Mutating an antibody Fv against a Knr4/Smi1-like protein

The starting design was an antibody Fv modelled against a Knr4/Smi1-like domain-containing protein from Gammaproteobacteria, with both variable domains resting mainly on the target's loops. All structures here were computed, and every effect was judged from the predicted interface, with nothing measured.

Target sequence: MSNLIKDLEHLLEKLPIDYKNALLSGSVFEADFKDDEEHWYSPFILWSKEEVESYQPDYGSELSSYLAIGSNGGGETYLLNLIDESVSVCDLIAGKDSLEYVAQNYSELLALLNN

Starting design: VH: QVQLPESGPRLVKPSETLSLTCSVSGESVSTSFIWWTWIRQHPGKGLEWIGNINSRGRTKYSPSLKTRLTISIDTSKNQFYLRLNSATAADTAVYYCARQGYIYAPTPGPGFGTDVWGQGTTVTVSS VL: DIVMTQSPLSLPVTPGEPASISCRSSQSKKKKKRKIKVDWYLQKPGQSPQLLIYLTSYRFSGVPDRFSGSGSGTYFTLKISRVEAEDVGVYYCMQSRHGPPTFGQGTKVEIK

Folding the sequences together gives this model.
């Protein structure tokens, strides 16, 4: 999975339009979630194109439709599902069994942040 | 290399405000993904996290200190600050400023840690 | 707040021998699903703390491979496979996933 997504140029037309626009505009930022109790010290960090290409985790074939687009710096990555556009979070150590839904799409993820 | 010297009065009278400065060199305080952090160490005791601030001015404060605590940042001077009002003897400690941020290697993604610490400055609260 | 409890608090060692320090976290009263991860710091005599291990098991840049971290759930361990004289100091574990960052009380490692 991770090495198969090293070149985003081949995926650009398959990305959800809201995320694609952010990626092509060079959007890079960090923000806290509005619910600090769940996300104390766990911000959302949007990766650059180069970071997306470099930091893809290996969560195995069951998550092959997911593209990591960011992290919290605490060992969790945010995964965009390229089939249904949803965003989930997954722990690097616990792996696929830790997958947890976060938002319906990239735009709804942004609505959860204090930007 | 990044250095974080602390400065400020070494003696503070009870009920007065404890004020410290961290002067950052080797990196801009405006760097994204960095939380500029205050940590203290009480005599004969361990470490206590106080709070932090990032380049956007967002702060997180220890709940036990929150009502007395202000952390601020001045990007033009490349400094960040600690103010702790209504000091008591319990505030006597070595105060560290620190850099907390992302660690990219050797992980398959960014980690998070407190990777640069100041030298520490001793503040005594006494009459 | 999550309480981090270290054991032992004092650890006399002989150079060349292994050493092990444990750190146990309390459980949050809230229904948290995230796993705790710990960082490990060493404060050598007269110095500021320095990062050794982050995310439970990853060595920070420049840290010798004799240091290793492990653990899961609420129980975490730092191991030194062969203690050297330069390894003396106070070791702290820390978590920052649940509420404010909290440190263990420290383990003083010294040559006996």
């Amino acid at each position: 999975m991770s090495n198969l997504i090293k070149d985003l140029e081949h995926l650009l037309e398959k990305l959800p339009i809201d995320y694609k626009n952010a990626l092509l505009s060079g959007s890079v930022f960090e923000a806290d979630f509005k619910d600090d109790e769940e996300h104390w010290y766990s911000p959302f960090i949007l990766w650059s194109k180069e970071e997306v290409e470099s930091y893809q985790p290996d969560y195995g074939s069951e998550l092959s439709s997911y593209l990591a687009i960011g992290s919290n710096g605490g060992g969790e990555t945010y995964l965009l599902n390229l089939i249904d556009e949803s965003v989930s979070v997954c722990d690097l150590i616990a792996g696929k069994d830790s997958l947890e839904y976060v938002a319906q799409n990239y735009s709804e993820l942004l609505a959860l942040l204090n930007n | 290399q990044v250095q974080l010297p602390e400065s400020g009065p070494r003696l503070v009278k009870p009920s007065e405000t404890l004020s410290l400065t961290c002067s950052v060199s080797g990196e801009s305080v405006s760097t994204s993904f960095i939380w500029w952090t205050w940590i203290r160490q009480h005599p004969g005791k361990g470490l206590e996290w106080i709070g932090n601030i990032n380049s956007r001015g967002r702060t997180k404060y220890s709940p036990s200190l929150k009502t007395r605590l202000t952390i601020s940042i001045d990007t033009s001077k490349n400094q960040f600050y600690l103010r702790l009002n209504s000091a008591t003897a319990a505030d006597t400690a070595v105060y560290y400023c620190a850099r907390q941020g992302y660690i990219y290697a050797p992980t398959p993604g960014p980690g998070f840690g407190t990777d640069v610490w100041g030298q520490g400055t001793t503040v005594t609260v006494s009459s | 707040d999550i309480v981090m409890t270290q054991s032992p608090l004092s650890l006399p060692v002989t150079p060349g021998e292994p050493a092990s320090i444990s750190c146990r976290s309390s459980q949050s009263k809230k229904k948290k699903k995230r796993k705790i991860k710990v960082d490990w710091y060493l404060q050598k005599p007269g110095q500021s703390p320095q990062l050794l291990i982050y995310l439970t098991s990853y060595r920070f840049s420049g840290v010798p491979d004799r240091f290793s971290g492990s653990g899961s759930g609420t129980y975490f361990t730092l191991k030194i496979s062969r203690v050297e004289a330069e390894d003396v100091g106070v070791y702290y574990c820390m978590q920052s996933r649940h509420g404010p960052p909290t440190f263990g009380q420290g383990t003083k490692v010294e040559i006996k």

Numbering is sequential along each chain. Target W40 and Y41 lay against heavy W49 and light P101, and Y41 formed hydrogen bonds with heavy W49, N52 and Q100. CDR-H3 reached across target I45, W47, Y55 and G73, while light L55 and R97 rested on target G74. Salt bridges joined heavy R58 and K60 to target D32, and light K30, R34 and K37 to target E37, E76 and D91, respectively. This design was the first reference, meaning the best so far, on which the next step was built.

In step 1, incorporating heavy G109→N and light R34→L was predicted to reduce affinity. In CDR-L1, the arginine had hydrogen-bonded to target H39 and S42 and paired with E76. Leucine could do neither and found no lasting contact. The asparagine in CDR-H3 only grazed target L92. Losing the arginine's polar contacts seemed the likelier cause, though the mutations were not separated. Both were dropped.

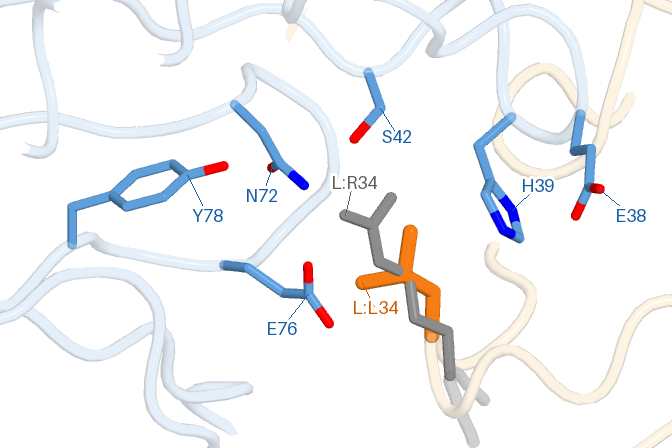
Light R34→L near target H39, S42 and E76, with the old side chain in gray, the new one in orange and target residues in blue. Dashes in these pictures mark polar contacts in a single prediction; the text counts only contacts that most of the models share.

In step 2, the binder carrying heavy Q100→L bound favorably in the computation compared with the reference. The glutamine, at the base of CDR-H3, had packed against and hydrogen-bonded to target Y41, whereas leucine had no consistent partner. Heavy W49 and N52 also lost their hydrogen bonds to Y41, but heavy Y102 gained one to target W47, and heavy F112 settled against target I45. The benefit may therefore have come indirectly, from a reseated loop. This became the reference.

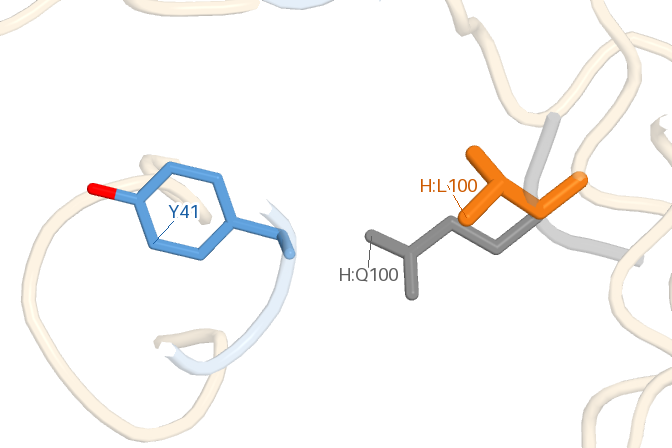
Heavy Q100→L beside target Y41.

Once heavy N54→T was made in step 3, the binder was expected to grip the target more loosely than the reference did. Either side chain at this CDR-H2 position only brushed target E30, so the local contacts did not explain the result. Elsewhere, light G99 gained a backbone hydrogen bond to target W40, while some packing on target W40, G73 and D91 disappeared. Asparagine was retained.

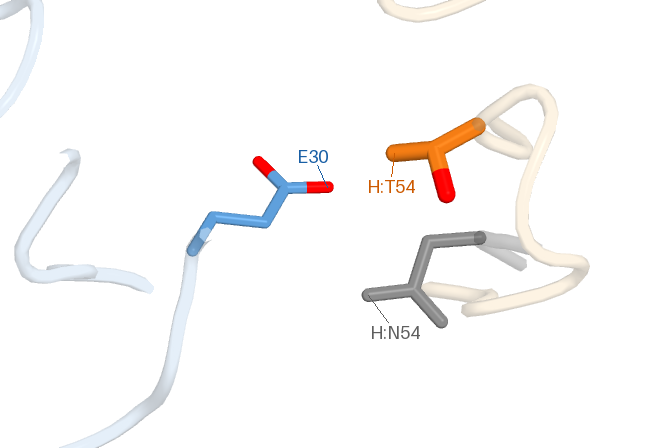
Heavy N54→T beside target E30.

The heavy G109→I variant of step 4 was predicted to leave the binder better able to bind the target. Glycine had made no stable contact from this point in CDR-H3, but isoleucine lay against target W47, G75, T77 and L92. Its branched hydrocarbon probably covered a largely nonpolar patch that glycine had left open. Heavy L100 now also packed against target Y41, and heavy K60 paired with target D32. The mutation was carried forward.

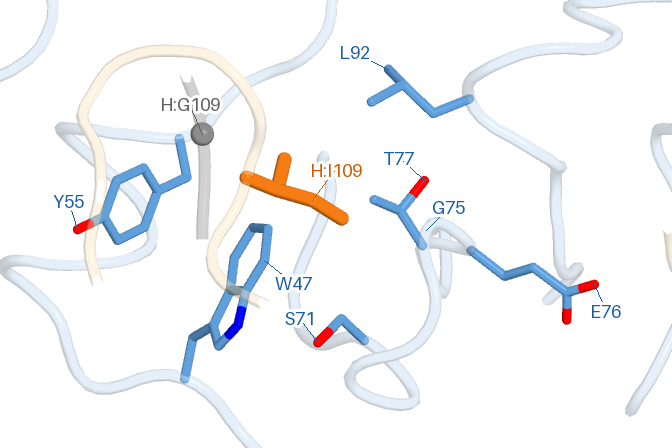
Heavy G109→I with target W47, G75, T77 and L92.

In step 5, incorporating heavy Y102→R and light K37→R lowered the predicted affinity. The CDR-H3 tyrosine had rested on target I45 and hydrogen-bonded to W47 and S71, and arginine traded all of that for a salt bridge to target E51. In CDR-L1, light R37 preserved the lysine's contacts with target D91 and I93 but lost its hold on G74 and G75. Charge pairing apparently did not make up for close fit, although either mutation could have been responsible. Neither was kept.

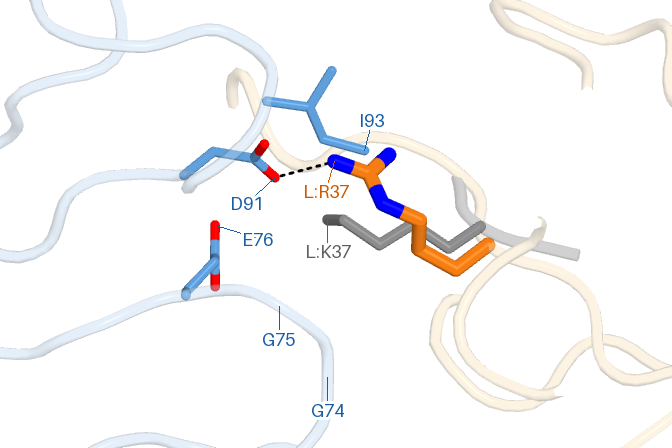
Light K37→R with target G74, G75, D91 and I93.

Computationally, the binder carrying light P101→D in step 6 bound comparably to the reference. The CDR-L3 proline had touched both target W40 and Y41, while aspartate touched only Y41. Light R97 gained a hydrogen bond to the backbone of target N72, and heavy-chain contacts with target E30 and D32 were lost. These changes may have roughly cancelled. The reference stayed as it was.

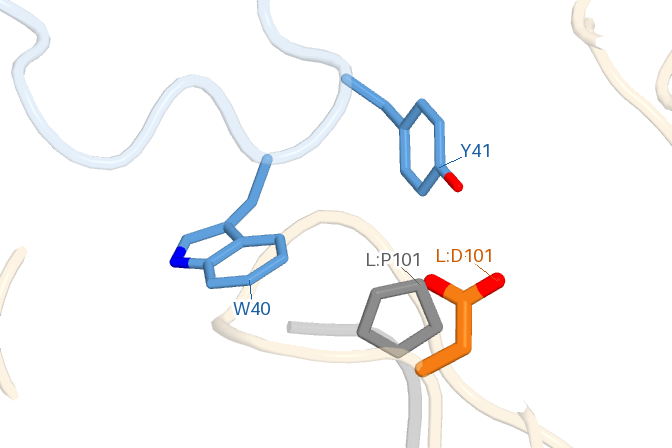
Light P101→D beside target W40 and Y41.

Once heavy I109→G and light P101→Y were made in step 7, the binder was predicted to grip far more loosely than the reference. Returning to glycine removed the packing on target W47, G75, T77 and L92, leaving a glancing contact with Y55. The tyrosine, like the aspartate before it, reached target Y41 but not W40. Step 4 suggested that losing isoleucine mattered, though the bulky tyrosine may have added to the cost. Both were discarded.

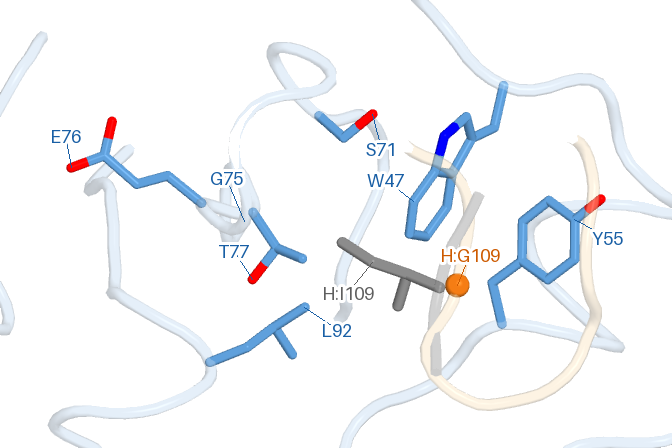
Heavy I109→G with target W47, Y55, G75, T77 and L92.

Step 8 paired heavy P110→L with light P100→E, a variant computed to be much less able to bind. The CDR-H3 proline had lain on target Y55, while leucine only skimmed G75. In CDR-L3, glutamate maintained the proline's contact with target W40. Farther away, heavy F33 and W35 lost packing on target V28, F29 and E30. Because proline restricts the backbone, replacing it in both loops may have shifted how the Fv sat. The prolines stayed.

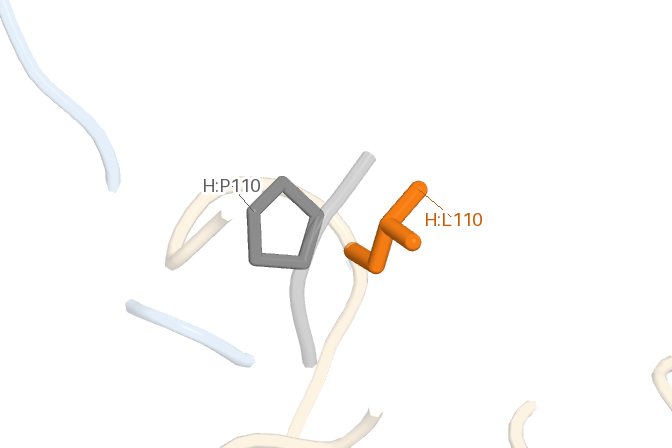
Heavy P110→L, with the old binder overlaid on the new pose and no target residue near enough to draw.

In step 9, incorporating heavy R58→H and light K37→N was expected to reduce affinity. Histidine, shorter and mostly uncharged, lost the CDR-H2 arginine's salt bridge to target D32. Asparagine preserved the lysine's hydrogen bond to the target G74 backbone but gave up the D91 salt bridge and the nearby packing. Each mutation took a positive charge away from an acidic partner, a plausible cost that could not be divided between them. The reference was unchanged.

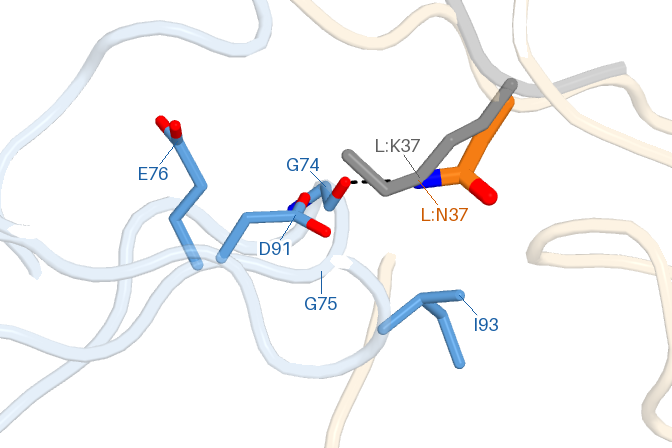
Light K37→N with target G74, G75, D91 and I93.

In step 10, the binder carrying heavy F33→R and light R97→I was modelled as binding favorably compared with the reference. The CDR-H1 phenylalanine had covered target V28, F29, E30 and I45. Arginine stayed on I45, hydrogen-bonded to the backbone of target L46 and formed a salt bridge with E51, while heavy Y104 gained contacts with target E51 and Y55. In CDR-L3, isoleucine still rested on target G74 but lacked the old hydrogen bonds to the Y41 and G73 backbone. Heavy R33 seemed well suited to a nonpolar spot bordered by acid, though its share was not isolated. Both mutations entered the reference.

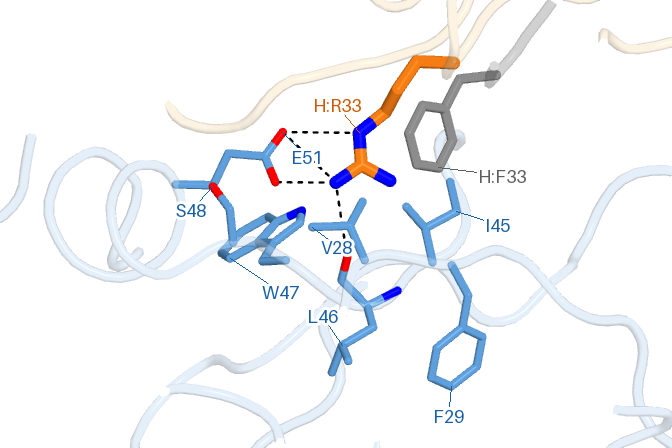
Heavy F33→R with target V28, F29, I45, L46 and E51.

With heavy P110→L made alone in step 11, the binder was predicted to hold the target more loosely than the reference. Leucine exchanged the proline's packing on target Y55 for faint contacts around W47, S71 and G73 to G75. Its neighbour, heavy I109, came away from target W47 and G75, suggesting that the proline helped position the isoleucine. The mutation was dropped.

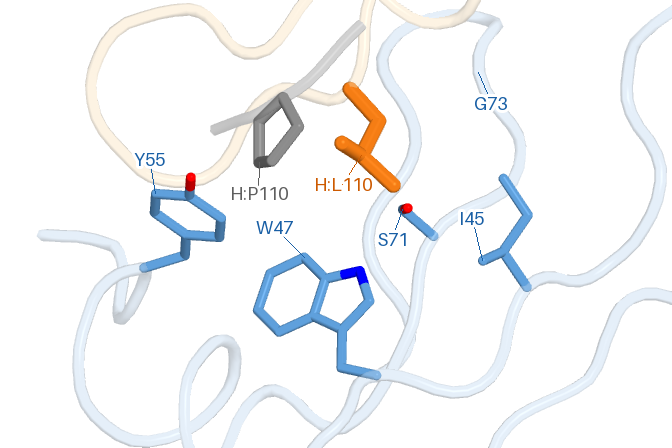
Heavy P110→L with target W47, Y55, S71 and G73.

The step 12 variant, heavy P106→I with heavy G111→A, was predicted to leave the binder better able to bind. Direct contacts at these CDR-H3 positions offered little explanation: heavy 106 had no regular partner before or after, and heavy 111 still only grazed target G73. Heavy R33 did gain a salt bridge to target E30. A change in loop shape or flexibility was possible, but neither mutation could be credited alone. Both were carried forward.

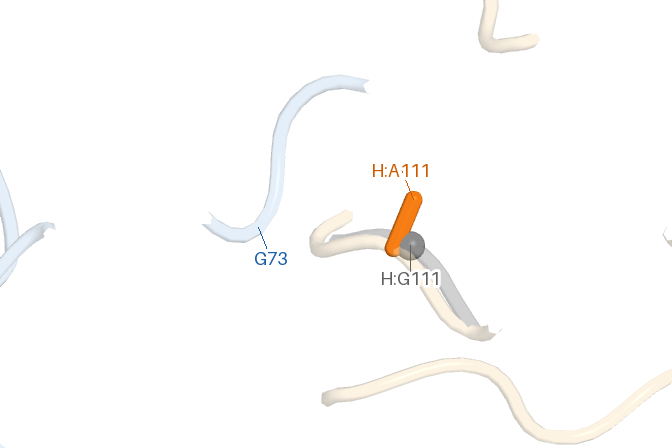
Heavy G111→A beside target G73.

In step 13, incorporating heavy T114→I and light I97→R left the predicted affinity about the same. The CDR-H3 isoleucine packed against target W40, which threonine had only brushed. The restored light-chain arginine swapped packing on target G74 for a salt bridge with E76. These reasonable-looking contacts brought no net gain, and the reference was retained.

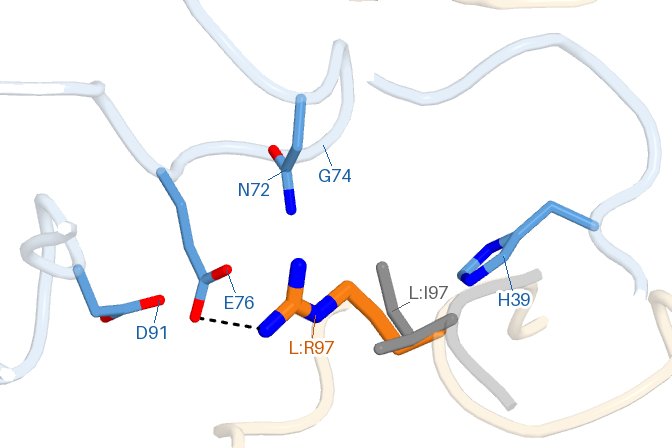
Light I97→R with target N72, G74 and E76.

Computationally, the binder carrying heavy R33→K and light Y58→G in step 14 bound unfavorably compared with the reference. Lysine kept the contacts with target I45 and E51, but lost the hydrogen bond to L46 and held E30 through a backbone hydrogen bond in place of a salt bridge. Arginine's broad guanidinium group was probably better at engaging several partners at once. The CDR-L2 tyrosine had only skimmed target L92, yet replacing it with glycine, which made no lasting contact, could also have loosened its loop. Neither mutation was kept.

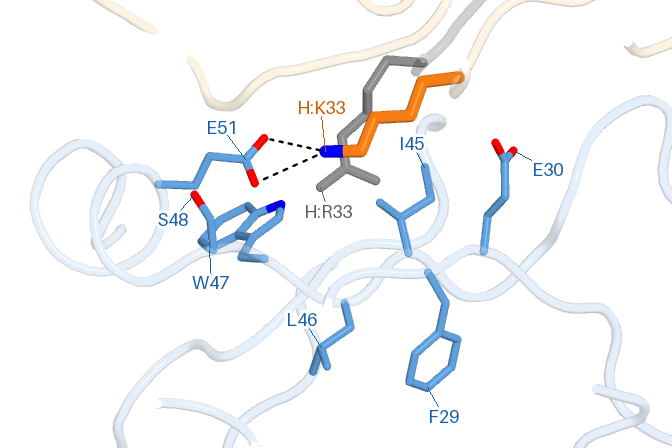
Heavy R33→K with target E30, I45, L46 and E51.

The best design overall came from step 12 and was predicted to bind far better than the start, with a confidently modelled interface. It carried heavy F33→R, Q100→L, P106→I, G109→I and G111→A, together with light R97→I.

Final design: VH: QVQLPESGPRLVKPSETLSLTCSVSGESVSTSRIWWTWIRQHPGKGLEWIGNINSRGRTKYSPSLKTRLTISIDTSKNQFYLRLNSATAADTAVYYCARLGYIYAITPIPAFGTDVWGQGTTVTVSS VL: DIVMTQSPLSLPVTPGEPASISCRSSQSKKKKKRKIKVDWYLQKPGQSPQLLIYLTSYRFSGVPDRFSGSGSGTYFTLKISRVEAEDVGVYYCMQSIHGPPTFGQGTKVEIK

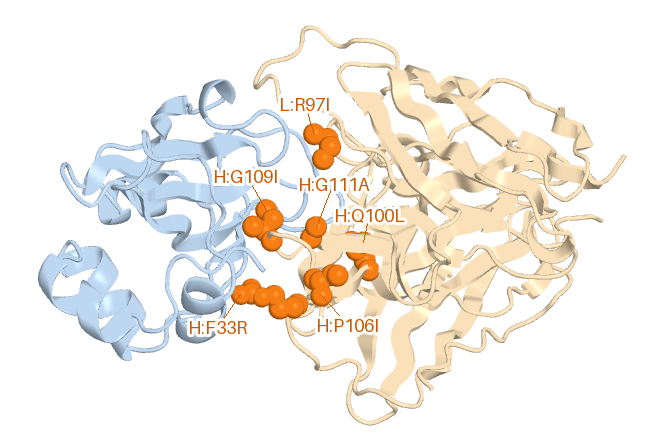
The final complex, with the target in pale blue, the binder in pale orange and side chains that differ from the start as orange spheres.

Against this target, the predictions favored a hydrophobic, well-positioned CDR-H3. The clearest evidence, from single mutations, supported isoleucine at heavy 109 on the patch around target W47, proline at heavy 110 against target Y55, and leucine at heavy 100 beside target W40 and Y41. Aromatic heavy Y102, Y104 and F112 added packing and hydrogen bonds. Around that core, the favored designs met the target's acids with long, positive side chains: heavy R33 at E30 and E51, heavy R58 and K60 at D32, light R34 near E37 and E76, and light K37 at D91. Those preferences rested on contacts and paired mutations, so they were less certain, as was the value of heavy I106, heavy A111 and light I97.

The predictions argued against glycine at heavy 109, leucine at heavy 110 and threonine at heavy 54. More tentatively, they disfavored replacing heavy Y102 or removing the charge at heavy 58, light 34 or light 37. Even exchanges between lysine and arginine, at heavy 33 and light 37, appeared in designs with weaker predicted binding, suggesting that those sites needed a particular shape as well as a positive charge.